Substitutions in a minibinder against a DUF721 domain-containing protein

The target is a DUF721 domain-containing protein: MIATAWNNGKHNPSGAGYGLKLAPADRDAYFSKRWKSIILELPYRGHWVKVEINVAKKSFWDSRCRELINKDIGRWLIATRLAPWSKGRPPRIEIEPLGGRRFGVLGFAAR

The starting binder is: NSEEKRRYYKRKLAASKKRLPSLKKQTAATRKQVRGLSSKAAKASSKEYRAKKQELSFAQSDYSQTVPIIEFYKEMIAAQ

Modelled complex:
């Protein structure tokens, strides 16, 4: 699935206010309302960083939001030099389901 | 499978490397158009000038993002 990097508009250097926005179809196909959290695996300098993300939030299941939000996603975007970005030009990130509640960042999609 | 992932990352790296010169050309051409509209300032609509500046901003952003993406795919290949 392809997610769009998201930010609340502030690009906080702490990583706060960053996330990955999902298409409605991908949220519905790959996520369950029964889950409290998922594990997202982020590749960084030859290692996998595991990030636990709350998906029980009402806003994740809202039609407008659909955002995986965690400060460590923001830290990863900054550390890989993909954040900050110009308004309207967020990175597009490929995510692979790894089975169950596990997901991994596979790469990026070109515009 | 690690071999399958290696082939995937090599394809993505090659595509990203190929895209970088194209983005550089696009940025240069768009910047030239922005300068042209600026030098005509009194006659160009502010809407046309703002649209071209946004186009330049997008081209610059795409170029800036491609540089770390190339480094990411190099790191993924090395980790296989």
């Amino acid at each position: 699935m392809i997610a769009t990097a998201w930010n609340n508009g502030k690009h906080n250097p702490s990583g706060a206010g960053y996330g990955l926005k999902l298409a409605p179809a991908d949220r519905d196909a790959y996520f369950s309302k029964r889950w409290k959290s998922i594990i997202l695996e982020l590749p960084y300098r030859g290692h996998w960083v595991k990030v636990e993300i709350n998906v029980a939030k009402k806003s994740f299941w809202d039609s407008r939001c659909r955002e995986l939000i965690n400060k460590d996603i923001g830290r990863w975007l900054i550390a890989t030099r993909l954040a900050p970005w110009s308004k309207g030009r967020p990175p597009r990130i490929e995510i692979e389901p790894l089975g169950g509640r596990r997901f991994g960042v596979l790469g990026f999609a070109a515009r | 499978n690690s071999e399958e992932k290696r082939r995937y990352y090599k394809r993505k790296l090659a595509a990203s490397k190929k895209r970088l010169p194209s983005l550089k050309k696009q940025t240069a051409a768009t910047r030239k158009q922005v300068r042209g509209l600026s030098s005509k300032a009194a006659k160009a609509s502010s809407k046309e000038y703002r649209a071209k500046k946004q186009e330049l901003s997008f081209a610059q952003s795409d170029y800036s993002q491609t540089v770390p993406i190339i480094e990411f795919y190099k790191e993924m290949i090395a980790a296989q």

All structures and outcomes described here are computed rather than measured, and real binding may differ.

The first design changes binder phenylalanine 72 to methionine and ranks about the same as the start. On the second helix, Phe72 lies against the target's Pro43, Gly107 and Phe108. The flexible, still hydrophobic methionine trades Gly107 for the target's Trp76 and Thr80, apparently an even exchange. The start remains the running best, on which each design is built until one outranks it.

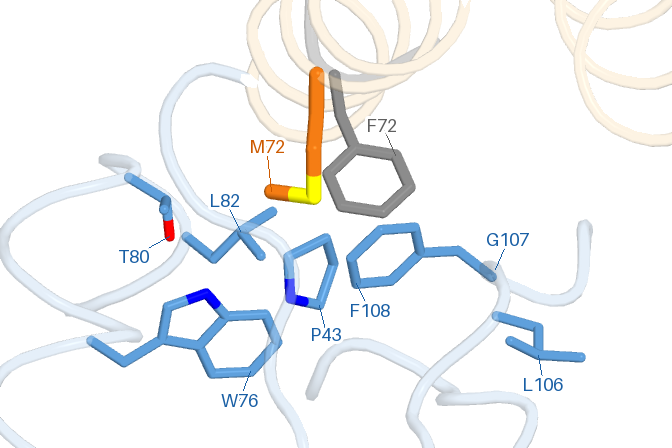
Phenylalanine 72 (gray) to methionine (orange), with target residues in blue, including Pro43, Thr80 and Phe108. In every panel, a dashed line is a polar contact in that particular model; only those that persist from model to model count as bonds in the text.

Changing valine 67 to glutamine and isoleucine 69 to valine leaves the ranking essentially unchanged. Val67 only grazes target Arg81, and glutamine finds no lasting partner. The shorter Val69 gives up target Leu82 but still reaches Phe108. Neither substitution is kept.

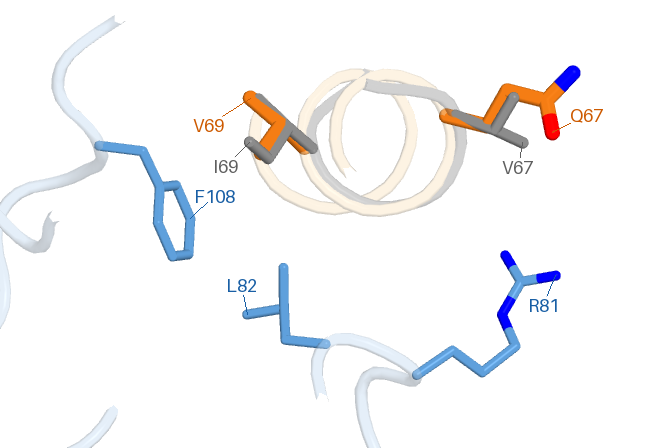
Isoleucine 69 to valine and valine 67 to glutamine, with target Arg81, Leu82 and Phe108.

Aspartate 62 to glycine, with tyrosine 73 to tryptophan, is predicted to destabilize the complex severely. In the running best, Asp62 forms a salt bridge with target Arg89, and Tyr73 hydrogen bonds to the backbone of target Phe108. The variant cannot be placed reliably, so the lost charge, a helix loosened by glycine and the larger ring all remain possible causes.

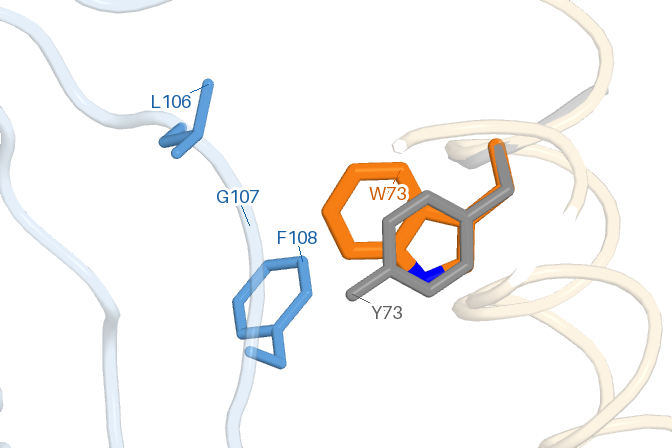
Tyrosine 73 to tryptophan, overlaid on the earlier pose, with target Leu106, Gly107 and Phe108.

With tyrosine 8 to leucine and glutamate 75 to leucine, the design ranks about level with the start and is set aside. On the first helix, Leu8 loses the tyrosine's hydrogen bond to target Glu94 and most of its contact with Leu106, while position 75 stays marginal. Binder Phe72 gains contact with target Val105 and Leu106, which may compensate.

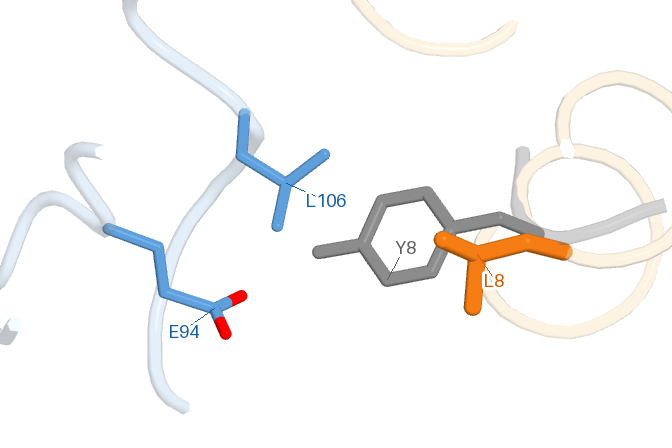
Tyrosine 8 to leucine, with target Glu94 and Leu106.

Serine 61 to phenylalanine and glutamine 65 to tyrosine together give a far poorer predicted binder. Ser61 sits against target Arg89, while Gln65 hydrogen bonds to that residue's backbone and rests on target Pro91. No dependable arrangement emerges for the variant, perhaps because aromatic rings crowd this target loop.

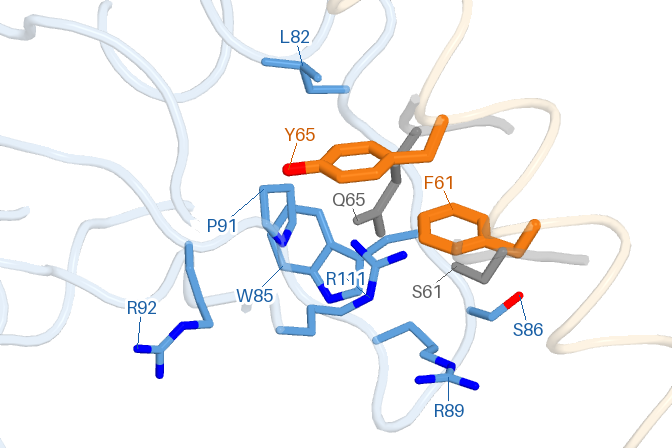
Glutamine 65 to tyrosine and serine 61 to phenylalanine, with target residues including Trp85, Ser86, Arg89 and Pro91.

The next design combines serine 61 to tryptophan with phenylalanine 72 to methionine and ranks far lower. Its position on the target is uncertain too. Since Met72 alone makes little difference, the likely cause is Trp61, which puts a bulky ring where a small serine fits beside target Arg89.

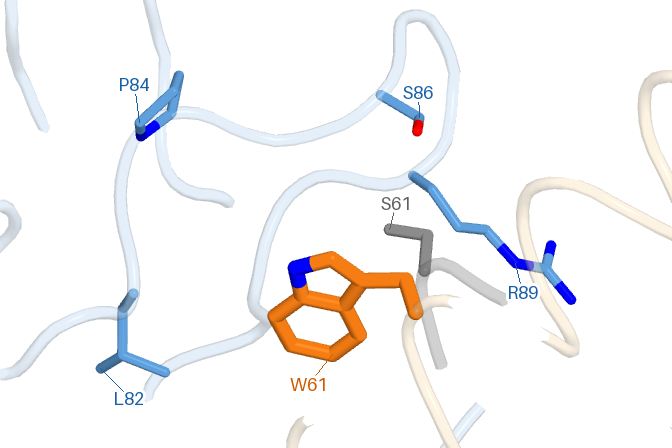
Serine 61 to tryptophan, overlaid on the earlier pose, with target Leu82, Pro84, Ser86 and Arg89.

Phenylalanine 58 to asparagine, paired with phenylalanine 72 to tryptophan, is expected neither to help nor to hurt. Asn58 loses target Gly88 but stays against Arg89. Trp72 keeps the phenylalanine's partners and adds a hydrogen bond to the backbone of target Pro43, so there seems to be room for a larger ring here. The pair is not retained.

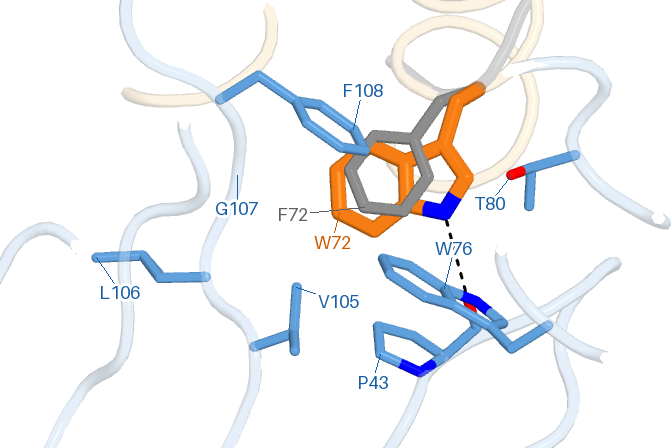
Phenylalanine 72 to tryptophan, with target residues including Pro43, Gly107 and Phe108.

Alanine 44 to serine is predicted to stabilize the complex greatly, and this design becomes the running best. The position lies in a binder loop, where neither side chain makes lasting contact with the target. Elsewhere, binder Lys5 gains contact with target Leu106, and binder Tyr73 loses target Gly107. Serine may suit the loop better, but the contacts do not explain so large a gain.

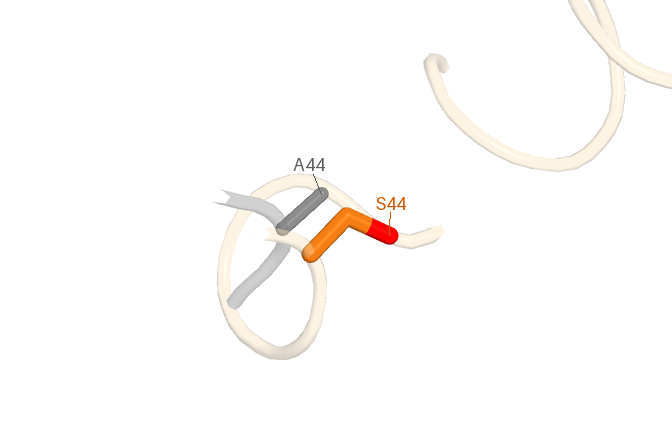
Alanine 44 to serine, with no target residue near enough to show.

Proline 68 to aspartate and methionine 76 to serine rank far worse as a pair. Pro68 rests on target Arg81, which aspartate only brushes. Met76 covers target Pro43 and Trp48, a hydrophobic surface that the short, polar serine leaves. The binder shifts, and its Phe58 comes away from target Gly88 and Arg89. Lost nonpolar contact at either substituted site could be responsible.

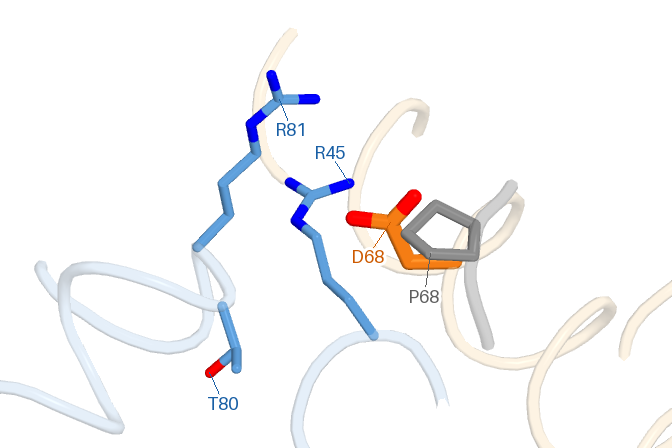
Proline 68 to aspartate, with the earlier binder overlaid on the new pose beside target Arg45, Thr80 and Arg81.

A design with phenylalanine 58 to asparagine and proline 68 to alanine ranks higher, and both substitutions are carried forward. Asn58 exchanges contact with target Gly88 for a hydrogen bond to target Ser86, which binder Gln54 and Ser61 now bond to as well. Ala68 keeps target Arg81 and adds Leu82, and alanine generally suits a helix better than proline. Either the polar network or a more regular helix could account for the gain.

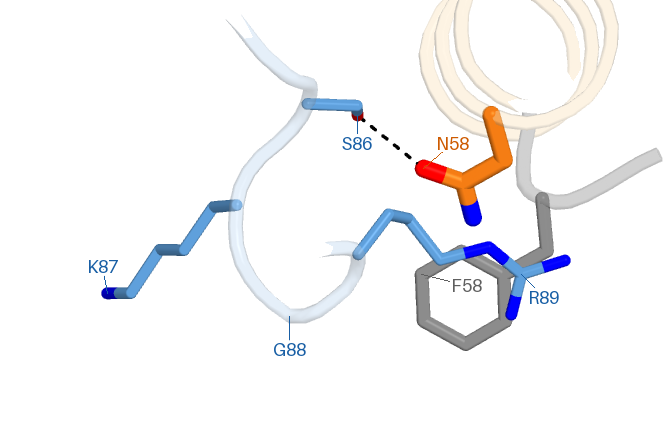
Phenylalanine 58 to asparagine, with target Ser86, Lys87, Gly88 and Arg89.

Arginine 35 to asparagine, with isoleucine 69 to phenylalanine, hardly moves the ranking and is dropped. Position 35, on the first helix, has no lasting target partner in either form. Ile69 touches target Phe108 in the running best, and the larger ring also reaches Leu82, with no evident benefit.

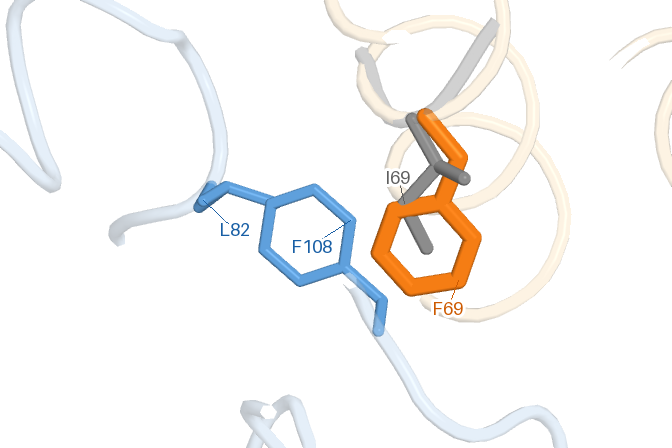
Isoleucine 69 to phenylalanine, with target Leu82 and Phe108.

Changing tyrosine 9 to tryptophan and phenylalanine 72 to isoleucine gives a better predicted binder, the new running best. Trp9 stays against target Leu106 and extends to Trp48, while binder Tyr8 takes over the hydrogen bond to the Leu106 backbone and releases target Glu94. Ile72 keeps target Pro43 and Phe108, leaves Val105 through Gly107 and gains Thr80. The pair may fit this hydrophobic surface better, though their contributions cannot be separated.

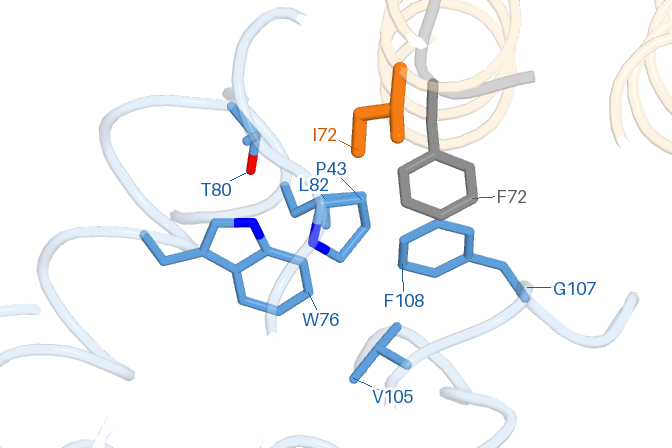
Phenylalanine 72 to isoleucine, with target residues including Pro43, Thr80 and Phe108.

Tyrosine 8 to threonine, together with methionine 76 to valine, is expected to hurt. Thr8 loses both the packing and the hydrogen bond with target Leu106. Val76 retains target Trp48 but no longer reaches Pro43 or Gly46. Both new side chains are shorter and branch near the backbone, which may cost helix stability as well as contact.

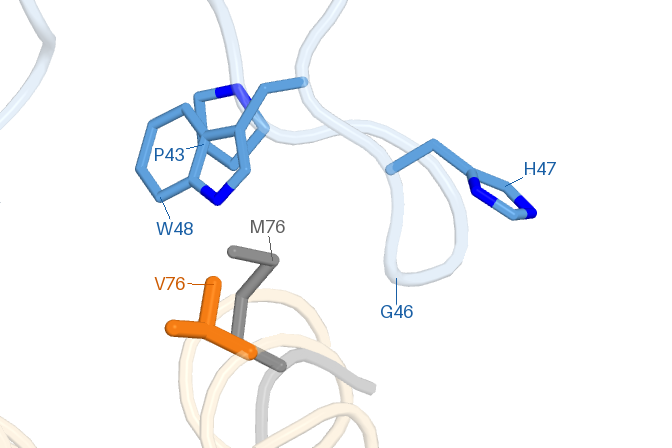
Methionine 76 to valine, with target Pro43, Gly46, His47 and Trp48.

Returning tryptophan 9 to tyrosine while changing isoleucine 72 to leucine ranks lower. Tyr9 regains its hydrogen bond to the backbone of target Leu106 but lacks the tryptophan's packing against Trp48 and Leu106. Leu72 holds target Pro43 and Phe108 but loses Thr80. The restored hydrogen bonding apparently does not repay the lost packing.

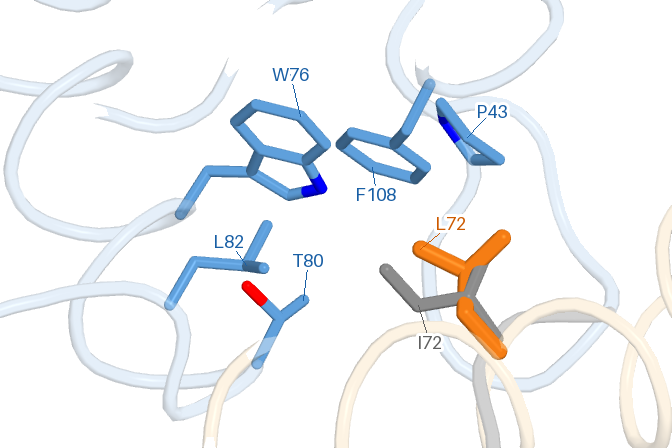
Isoleucine 72 to leucine, with target residues including Pro43, Thr80 and Phe108.

Glutamate 75 to histidine ranks about the same as the running best and is not adopted. Both side chains lie against target Arg45, but only glutamate hydrogen bonds to its backbone, which suggests that this bond contributes little.

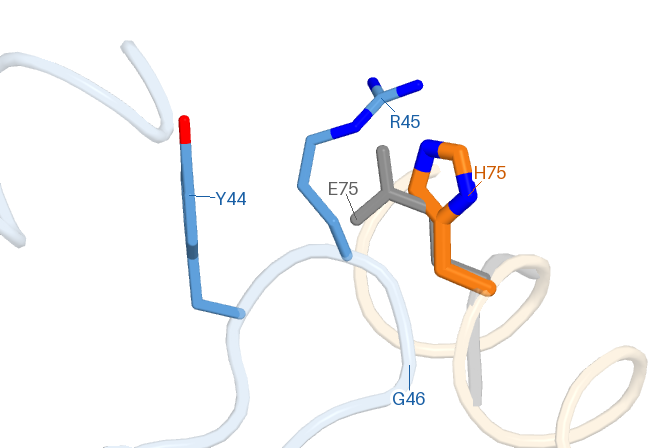
Glutamate 75 to histidine, with target Tyr44, Arg45 and Gly46.

With arginine 19 to glutamine and serine 44 to glycine, predicted stability is about unchanged, and the running best stands. Gln19, on the first helix, loses the arginine's contact with target Ala110. Gly44, like serine, makes no lasting contact. Any advantage over alanine in this loop may therefore reflect backbone preferences more than the serine hydroxyl.

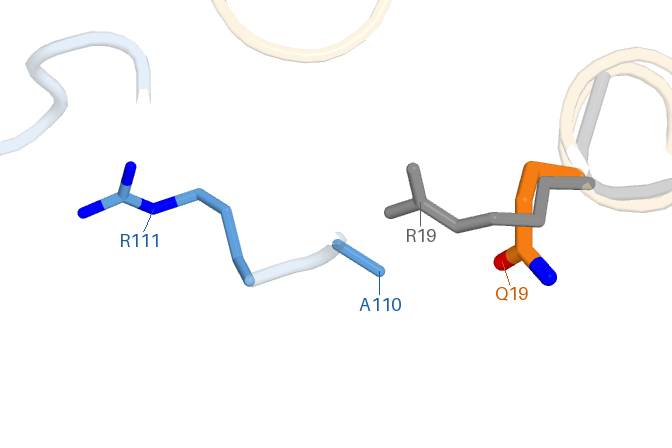
Arginine 19 to glutamine, with target Ala110 and Arg111.

Alanine 68 to glutamate and glutamate 75 to lysine are together predicted to destabilize the complex greatly. The binder adopts a different pose. Position 68 leaves target Arg81 and Leu82 to bond with the Arg45 backbone, and position 75 moves its hydrogen bond from target Arg45 to Gly46. Both designs with an acid at 68 displace the binder, suggesting that the charge fits poorly there, although neither tests it alone.

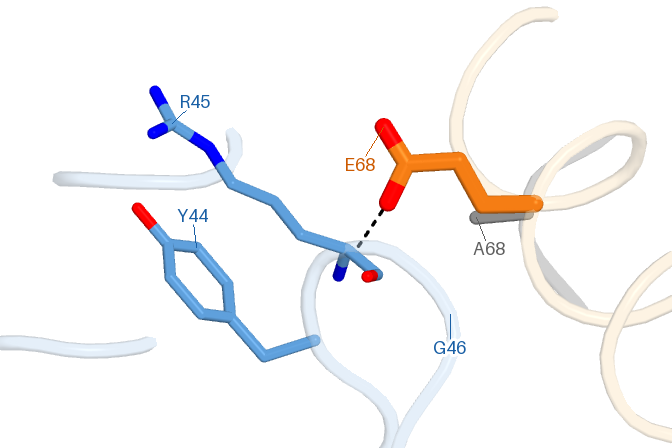
Alanine 68 to glutamate, with the earlier binder overlaid on the new pose beside target Tyr44, Arg45 and Gly46.

The best design overall carries tyrosine 9 to tryptophan, alanine 44 to serine, phenylalanine 58 to asparagine, proline 68 to alanine and phenylalanine 72 to isoleucine. It ranks far higher than the start, and its interface is predicted with confidence.

Its sequence is: NSEEKRRYWKRKLAASKKRLPSLKKQTAATRKQVRGLSSKAAKSSSKEYRAKKQELSNAQSDYSQTVAIIEIYKEMIAAQ

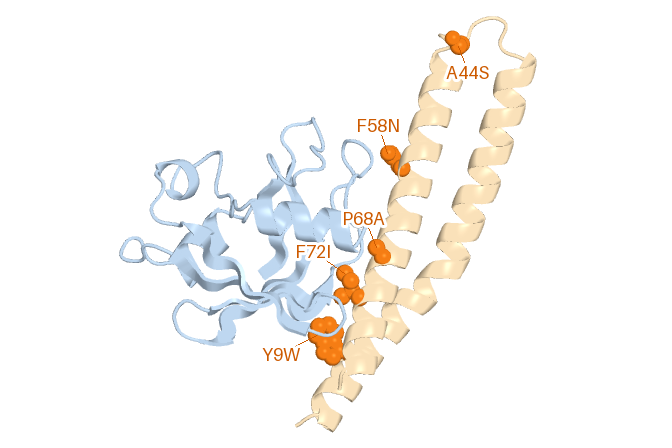
The whole final complex, with the target pale blue, the binder pale orange and the side chains that differ from the start as orange spheres.

The predictions favor a binder that covers the target's hydrophobic surface with two helices. On the first, aromatic Tyr8 and Trp9 meet target Leu106, with Trp9 reaching Trp48, while binder Lys12 pairs with target Glu94. On the second, small Ala68 and hydrophobic Ile69, Ile72 and Met76 span target Leu82, Phe108, Pro43 and Trp48, and binder Tyr73 bonds to the Phe108 backbone. Positions 69 and 72 accept several nonpolar shapes. Against the target loop from Ser86 to Pro91, the favored side chains are polar: Asn58 and Ser61 bond to target Ser86, and Asp62 and Gln65 engage target Arg89. Away from the interface, serine is favored over alanine at 44, and glycine appears acceptable.

The predictions disfavor designs with a bulky ring at 61, an acid at 68 or a short side chain at 76, and the one combining Gly62 with Trp73. These cautions all come from paired substitutions, and the evidence against bulk at 61 is the most direct.